# Dressing a Greasy Helix: Sequence Swaps in a Nanobody Against an S4 Domain

One phenylalanine gives this site its character. It sits on a helix of the target, an RNA-binding S4 domain-containing protein from the Parcubacteria group, and side chains from two different binder loops converge on it. The structures and the outcomes described here are all computed, and no experiment stands behind them.

The target's sequence, which may be one domain of a longer protein, was: MDNVIFPMRINKYLAQKFNSTRRSVDEFIKKKQVFINNKLAVLGDKVQATDVVEFRYRGKLPPPSSKYRS

The binder was a nanobody, a single antibody domain that grips mainly through three loops, CDR1, CDR2 and CDR3. Its starting sequence was: QVQLVESGGGLVQAGDSLRLSCAASGRIFFIAAVAWFRQAPGKEREFVAAIVSRFGFTYYADSVRGRFTISKDNAKNTVNLRMNSLKSEDTAIYYCAADFILSVQTLDLAEAYDYWGQGTQVTVSS

Predicted starting complex, target first:
């Protein structure tokens, strides 16, 4: 019950997904590697069930290839 | 832009351990995630495990959780899959895959990964 209620803190969401800790997730956020709906996440952000959450290399990514993303 | 080469496959007995390696070259500093998939004859590719490249977050398919360990060796630019307590149902071609972006909702889908190795055969006899 409590694990499916949105909006959820981004660090809780990712910690549950990866069976990790909120502290470990915050390290990714601090290093600017987590994005919510194409925007850089900050500590304390919340996510909705429909949000797109991505890990990227600090926002300086080459464009992804579309070949495998159909 | 990224080349992946798997190694370490072979024929082993049920209960044995085996260690696969995925060597990456090219634009490797942009890799966000590396995953292992496997494909048994006549079946679709199946997700095995993923690692988020820089910080080592890991995710496992239920069928391998507790038996397989994915890890990264930054000095060698390799991602390894240590497979313990192997079973005959683990027999498959194992593929390494990588992408510059990891979407959390699709990390276990083969179509989320743009770069693929050629595969290495693992055969587990009973």

Residues are numbered sequentially along each chain, not by an antibody scheme. The distinctive phenylalanine is the target's F18. Around it lie the target's L14, K17, V25 and F28 on helices, and V53, E54 and F55 on a strand. A looser rim runs from the target's R56 and Y57 through P62 to K67 and Y68.

In the starting model, the binder's F57 (CDR2) reached F18, S20, S24, V25, F28 and F55 of the target. Its V104 (CDR3) sat among Y13, L14, K17, F18, V53 and F55, and also paired backbone to backbone with V53. The binder's Q105 bonded to the target's Y13 and to the backbone of D51, while its F30 (CDR1) and F100 (CDR3) covered the proline-rich rim.

Each design below carried two swaps on the template, meaning the best design so far. Swaps were carried forward only when the design was predicted to bind better than its template.

## F57->W/V104->Q

With F57->W and V104->Q made together, the binder was predicted to bind the target far worse, so the starting design remained the template. Both positions had been in the thick of the interface, F57 from CDR2 and V104 from CDR3. The model could not place either new side chain with any confidence, so there are no new contacts to compare. A plausible reason is that glutamine put a polar group where valine had met a largely greasy surface, but the larger tryptophan arrived at the same time and could share the blame.

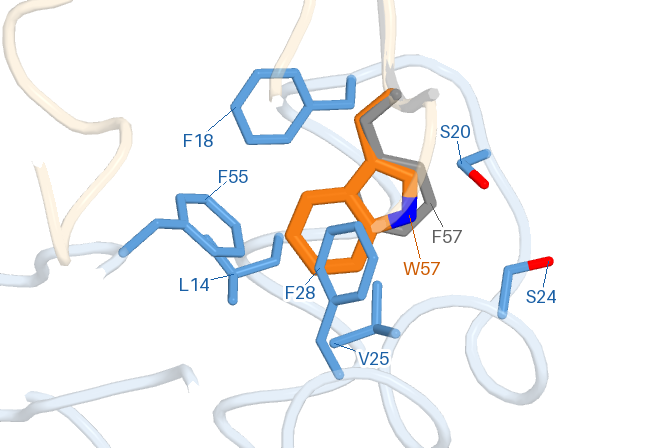
The F57->W swap laid onto the earlier design's pose, near L14, F18, V25 and F28 of the target, with the old side chain in gray, the new one in orange and the target's residues in blue. Only one of the repeated predictions is pictured each time, with dashes for its possible hydrogen bonds; only those that persist from model to model count as bonds in the text.

## S103->H/D114->Q

For the S103->H/D114->Q variant, the interface with the target was predicted to bind better, and both swaps passed into the template. Both residues belong to CDR3. S103 had only grazed the target's V52, V53 and E54, whereas H103 formed a hydrogen bond to E54 and lay against E54 and Y68. At position 114 the contact was slight before and after, shifting from S65 and Y68 to S65 and K67. The binder's F30 lost its contact with Y57. Histidine's larger, polar side chain probably made more of the acidic E54 than serine could, though the pair was tested only together.

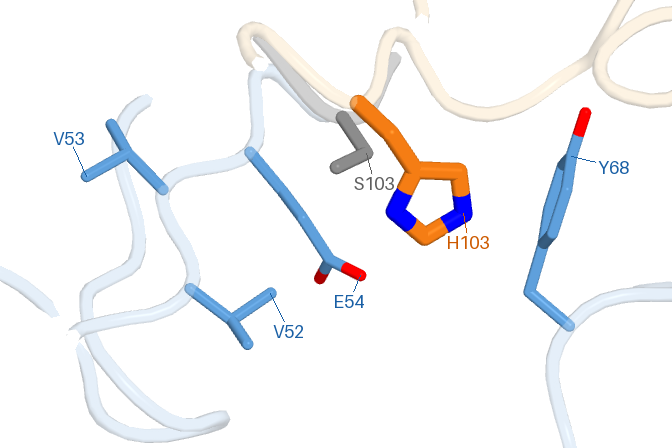
The S103->H swap beside V52, V53, E54 and Y68 of the target.

## R27->N/V104->I

The binder with R27->N and V104->I was predicted to underperform the template, which stayed as it was. R27, in CDR1, made no steady contact with the target, and neither did N27. In CDR3, I104 kept the backbone pairing with the target's V53 and still touched L14, F18, V53 and F55, but it lost K17. Isoleucine is slightly bulkier than valine and may have fitted this crowded spot less well. The lost contact is small, however, and does not fully explain the result.

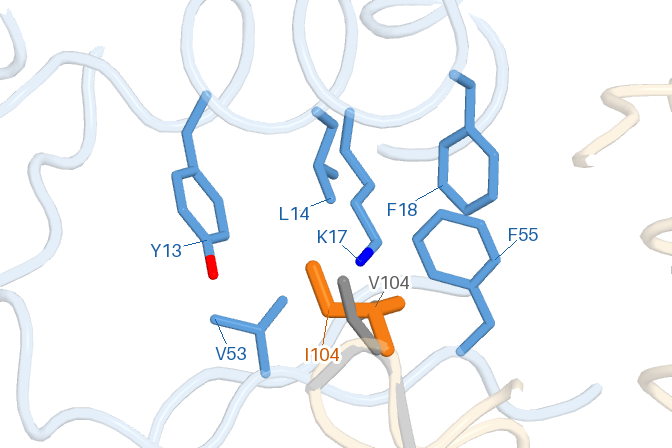
The V104->I swap among L14, K17, F18, V53 and F55 of the target.

## R27->V/Y113->I

When R27->V and Y113->I were applied, contact with the target was expected to weaken, and the template was kept. R27 had again been without a steady partner. Y113, late in CDR3, had only brushed the target's K67 and Y68. Neither replacement could be placed reliably. Isoleucine lacks tyrosine's ring and hydroxyl, but contacts this light do not account for the decline.

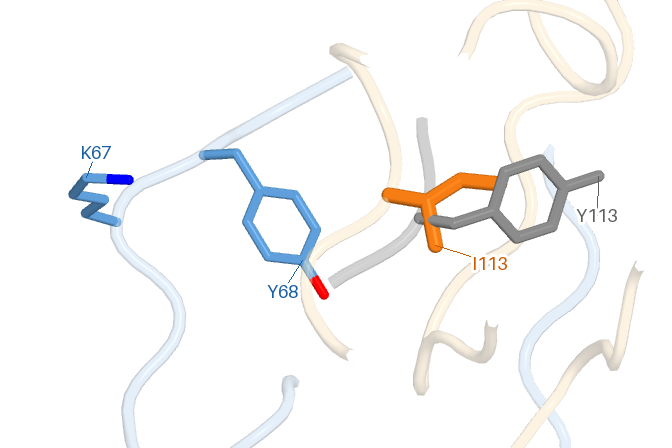
The Y113->I swap near K67 and Y68 of the target.

## A32->Y/Y59->D

Predicted binding by the A32->Y/Y59->D variant surpassed that of the template, and both swaps were carried forward. In CDR1, A32 had lightly touched the target's F55, R56 and Y57. Y32 settled firmly against all three and added a hydrogen bond to Q33. In CDR2, Y59 gave up its contacts with K17 and F18, and D59 found no steady partner in this model.

The whole pose also shifted. The binder's F30 regained Y57, R54 reached F28 and F55 reached F18, while V52 lost F18 and F55, and F57 lost S20. The likeliest gain is tyrosine's ring and hydroxyl in place of alanine's small methyl, but the aspartate's share cannot be separated out.

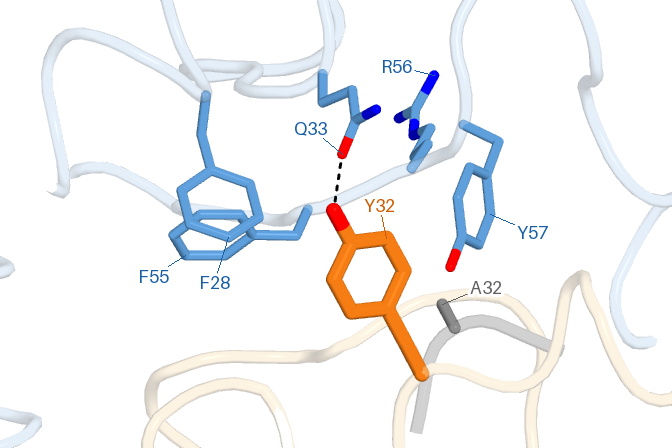
The A32->Y swap beside Q33, F55, R56 and Y57 of the target.

## I31->W/F100->M

The variant with I31->W and F100->M was predicted to associate with the target far less readily than the template, which was retained. I31, in CDR1, had no steady contact to lose. F100, in CDR3, had rested on the target's P62. The model gave no dependable position for either new residue. Methionine cannot offer proline the flat ring that phenylalanine does, yet the bulky tryptophan may have mattered just as much.

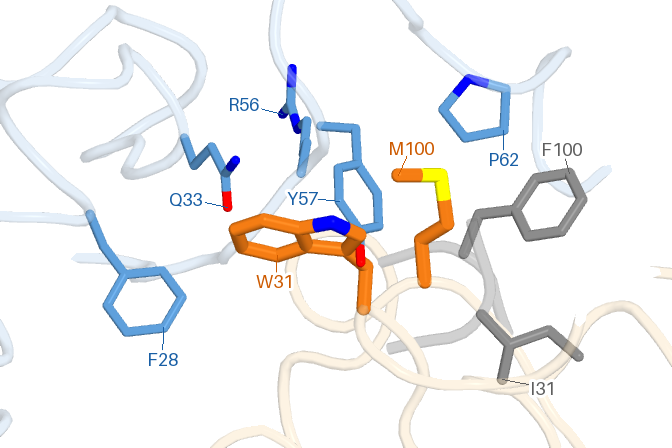
The I31->W and F100->M swaps laid onto the earlier design's pose, near F28, Q33, Y57 and P62 of the target.

## F30->Y/R54->S

With F30->Y and R54->S in place, the binder was predicted to bind the target about equally well, so the template did not change. In CDR1, F30 had touched the target's Y57 and K60, and Y30 touched Y57 and L61. In CDR2, R54 had contacted F28 and Y57 and hydrogen-bonded to Y57, while S54 kept only F28.

Elsewhere, the binder's Y32 gained a hydrogen bond to the backbone of Y57 and F55 gained V25, while F29 lost Y57. Serine is too short to replace all that arginine did, but the new contacts may have made up the difference.

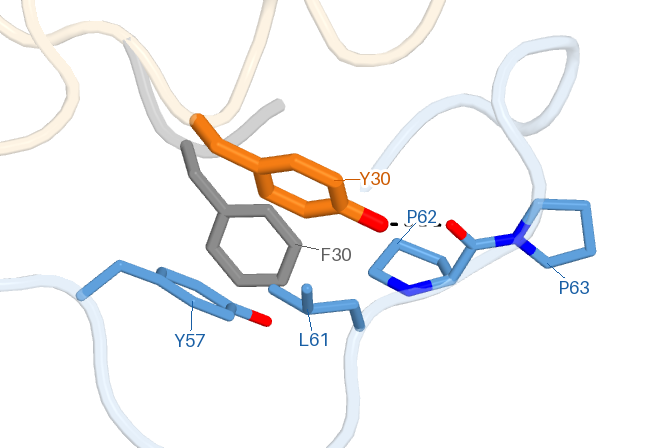
The F30->Y swap, with the old binder laid onto the new pose, near Y57, L61, P62 and P63 of the target.

## F30->Y/Y32->A

For the F30->Y/Y32->A variant, the interface with the target was predicted to bind worse, and neither swap was kept. Both lie in CDR1. Y30 touched the target's K60 and P63 instead of Y57 and K60. A32, a return to the starting residue, kept R56 and Y57 but lost F55 and the hydrogen bond to Q33.

The pose shifted as well. The binder's F57 gained S20, S24 and V25, but F29 lost Y57, R54 lost F28 and F55 lost F18. Alanine has neither ring nor hydroxyl, which probably contributed to the decline.

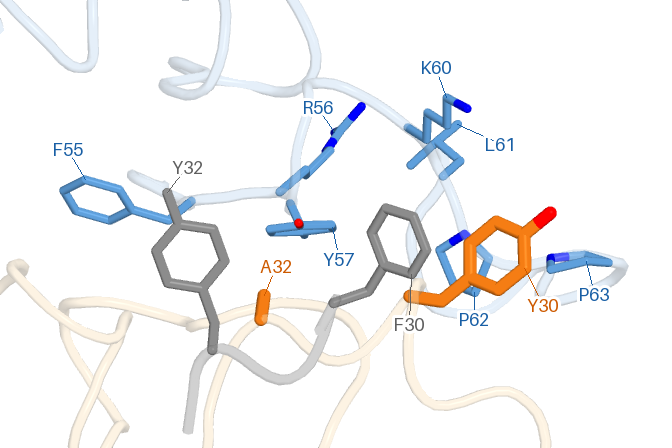
The F30->Y and Y32->A swaps near F55, R56, Y57, K60 and P63 of the target.

## I101->F/L102->Y

The binder with I101->F and L102->Y was predicted to fall far short of the template, which carried on unchanged. These neighbors sit in the middle of CDR3. I101 had touched the target's E54 and R56. L102 had covered F18 and F55 while its backbone paired with that of F55. Neither aromatic replacement received a believable placement. Two larger side chains in adjacent positions may simply have been too much bulk, though the models cannot say which one did more harm.

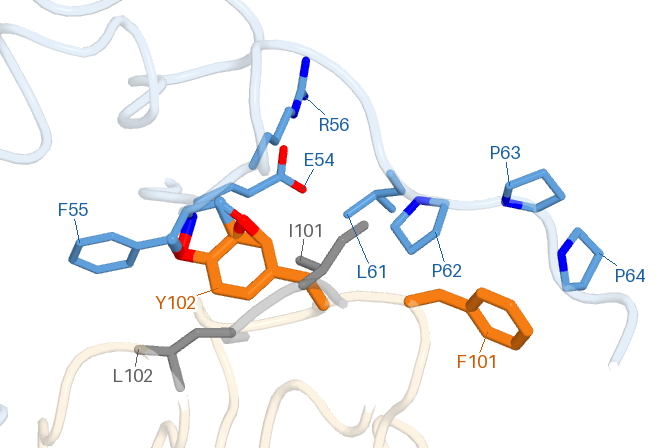
The I101->F and L102->Y swaps near E54, F55, R56 and L61 of the target.

## I101->M/Q105->T

When I101->M and Q105->T were applied, contact with the target was expected to weaken greatly, and the template stood. In CDR3, M101 kept the target's R56 but lost E54. The larger change was at position 105, where the glutamine side chain had bonded to Y13 and to the backbone of D51 and V53. T105 only skimmed Y13.

New contacts from the binder's Y115 to P64 and W116 to Y68 did not compensate, and F30 lost K60. Threonine is shorter than glutamine and probably could not span the same distance.

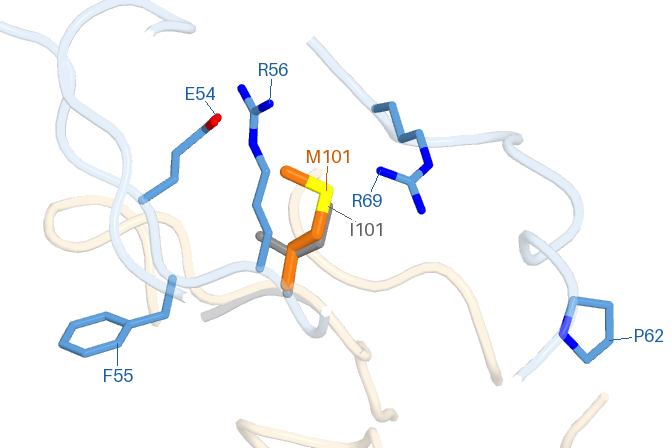
The I101->M swap near E54, F55, R56 and P62 of the target.

## Y32->W/I101->M

Predicted binding by the Y32->W/I101->M variant resembled that of the template, so neither swap was adopted. W32 gave up the hydrogen bond to the target's Q33 and the contact with Y57. In exchange it touched F28, Q33, F55 and R56 and bonded to the backbone of R56. M101 again kept R56 and lost E54, and the binder's F30 again lost K60.

Tryptophan is also a large aromatic with a polar group, which may be why it could stand in for tyrosine. The result also suggests that I101->M alone was not behind the steep predicted loss seen alongside Q105->T.

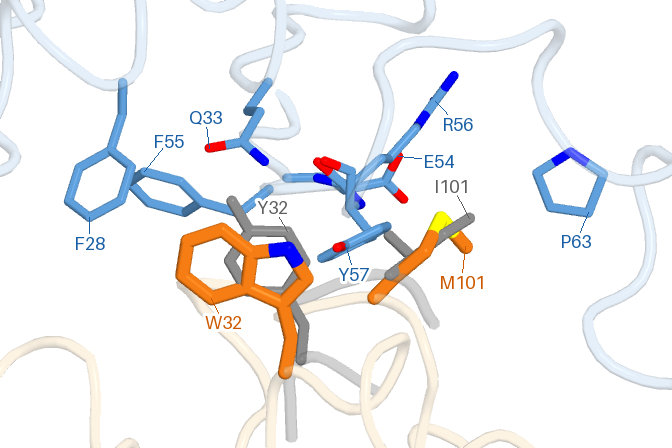
The Y32->W and I101->M swaps near F28, Q33, E54, F55 and R56 of the target.

## I101->K/V104->Q

The variant with I101->K and V104->Q was predicted to associate with the target far less readily than the template, which was left alone. I101 had touched the target's E54 and R56. V104 had held L14, K17, F18, V53 and F55, along with its backbone pairing to V53. No credible arrangement emerged for either new side chain. Both swaps traded a greasy residue for a polar one, a likely poor match for this part of CDR3, but their effects cannot be told apart.

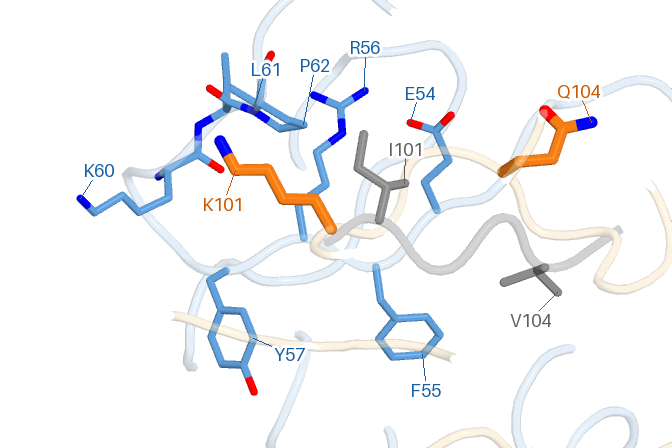
The I101->K and V104->Q swaps laid onto the earlier design's pose, near E54, F55, R56 and L61 of the target.

## V52->I/Q114->D

With V52->I and Q114->D made together, the binder was predicted to bind the target better, and both swaps entered the template. In CDR2, V52 had merely grazed F18, while I52 pressed against it. In CDR3, Q114 gave up a contact with the target's Y68, and D114, the starting residue restored, had no steady partner. The binder's F55 also lost S20. Isoleucine's extra bulk probably covered F18 better, though the return to aspartate may have helped too.

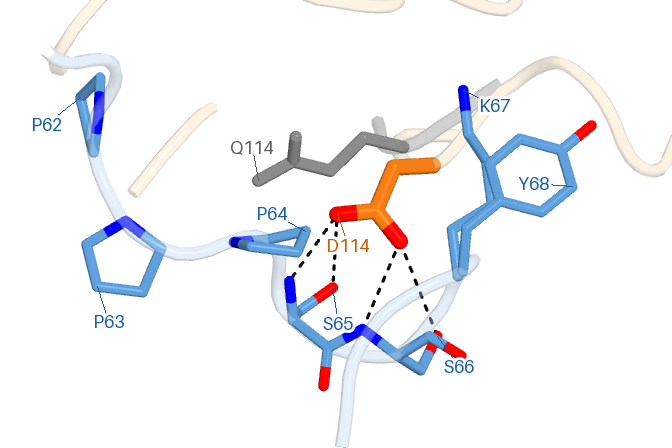
The Q114->D swap near S65, S66, K67 and Y68 of the target.

## F30->Y/L107->I

For the F30->Y/L107->I variant, the interface with the target was predicted to bind worse, and the template was kept. Y30 exchanged a contact with the target's P62 for contacts with Y57, K60 and L61. L107, in CDR3, had rested on F18, but I107 scarcely reached it. More contacts at the rim therefore did not bring a better prediction. The weakened hold on F18 is a reasonable suspect, since isoleucine is as greasy as leucine but differently shaped.

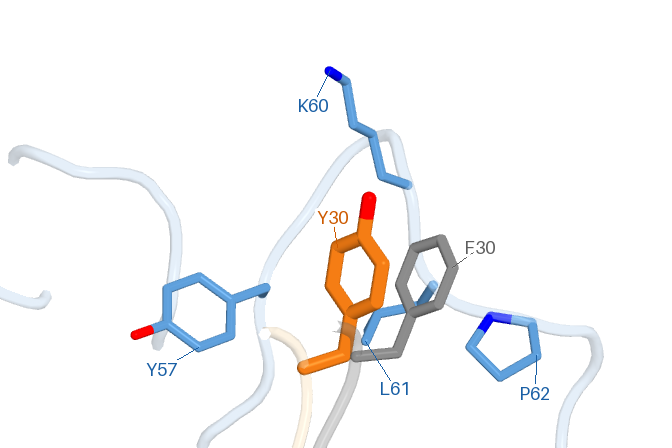
The F30->Y swap near Y57, K60, L61 and P62 of the target.

## E111->S/Y113->L

The binder with E111->S and Y113->L was predicted to underperform the template by a wide margin, and neither swap was retained. Both residues are in the later part of CDR3. E111 had used its backbone, not its side chain, to hydrogen-bond to the target's Y68, and Y113 had no steady contact. The model could not settle either replacement. Because serine also has a backbone able to form such a bond, the listed contacts do not explain the size of the loss.

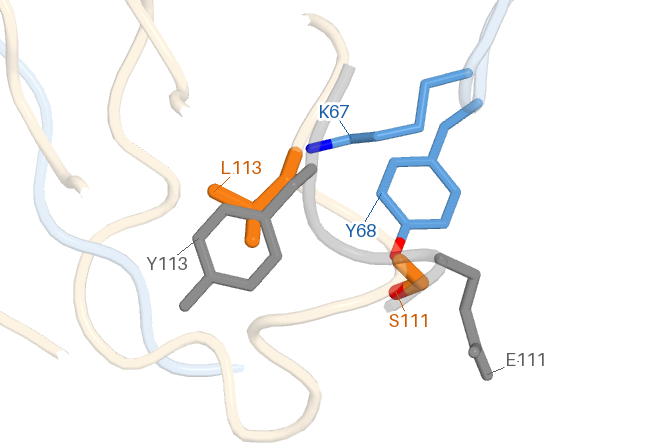
The E111->S and Y113->L swaps laid onto the earlier design's pose, near K67 and Y68 of the target.

## F57->L/L107->I

When F57->L and L107->I were applied, contact with the target was expected to weaken greatly, and the template stayed in place. F57 had touched the target's F18, S20, V25 and F28, while L57 kept only F18 and F28. This time I107 held on to F18.

Three contacts appeared elsewhere, from the binder's I52 to F55, F55 to Q33 and H103 to E54, without rescuing the prediction. Leucine is smaller than phenylalanine and has no ring, so it probably filled the space between the helices less well.

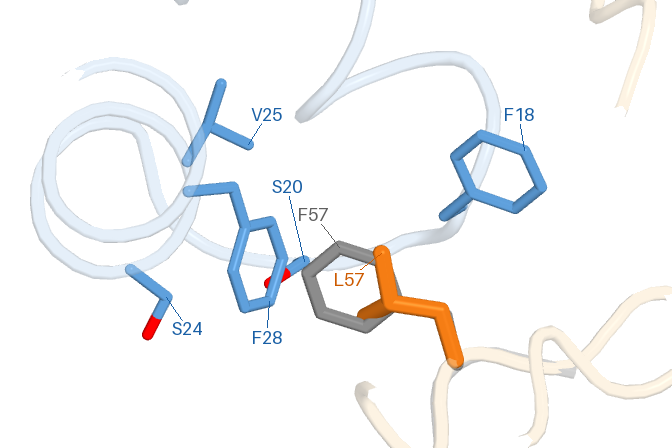
The F57->L swap among F18, S20, S24, V25 and F28 of the target.

## The final design

The best design was the template that emerged from V52->I/Q114->D. It differs from the start by four swaps, A32->Y, V52->I, Y59->D and S103->H, with position 114 back to its original aspartate. It was predicted to bind far better than the starting design, with moderate confidence in the modelled interface. In this last model, D59 formed a salt bridge with the target's K17, a partner it had lacked when first introduced.

The final sequence was: QVQLVESGGGLVQAGDSLRLSCAASGRIFFIYAVAWFRQAPGKEREFVAAIISRFGFTDYADSVRGRFTISKDNAKNTVNLRMNSLKSEDTAIYYCAADFILHVQTLDLAEAYDYWGQGTQVTVSS

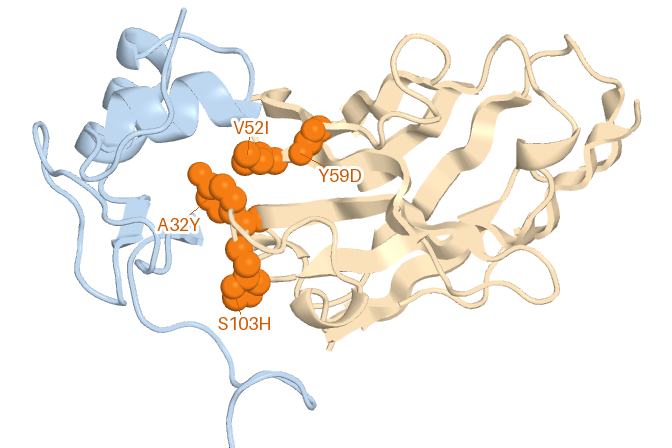
The whole final complex, with the target in pale blue, the binder in pale orange and the side chains that differ from the start as orange spheres.

## What this target wants from a binder

The predictions favor a greasy, well-fitted center around the target's F18. At position 57 they favor phenylalanine, since designs with tryptophan or leucine there both fell far behind. At 104 they favor valine. Isoleucine came with a plain loss and glutamine twice with a large one, always alongside another swap. Leucine at 107 and isoleucine at 52 also suit F18, and both designs with isoleucine at 107 lost ground.

Around that center, the predictions favor side chains that pair greasy surface with a well-placed polar group. Position 32 wants a large aromatic: tyrosine came with a gain, tryptophan roughly held level and alanine came with a loss. Glutamine at 105 appears valuable for its hydrogen bonds, and histidine at 103 suits E54. Aspartate at 59 can pair with K17, although its own contribution was never isolated.

At the rim, phenylalanine at 30 and 100 remains the safer choice. Tyrosine at 30 never came with a gain, and methionine at 100 was tried only once, in a design that fell far behind. Position 101 may accept methionine, but the designs with lysine or phenylalanine there did poorly.

The main things to avoid are polar side chains at 104, shortened ones at 32 and 105, and extra bulk in the middle of CDR3. Changes at 27, 111 and 113 also accompanied losses that the contacts do not explain, so those positions call for caution rather than a firm rule.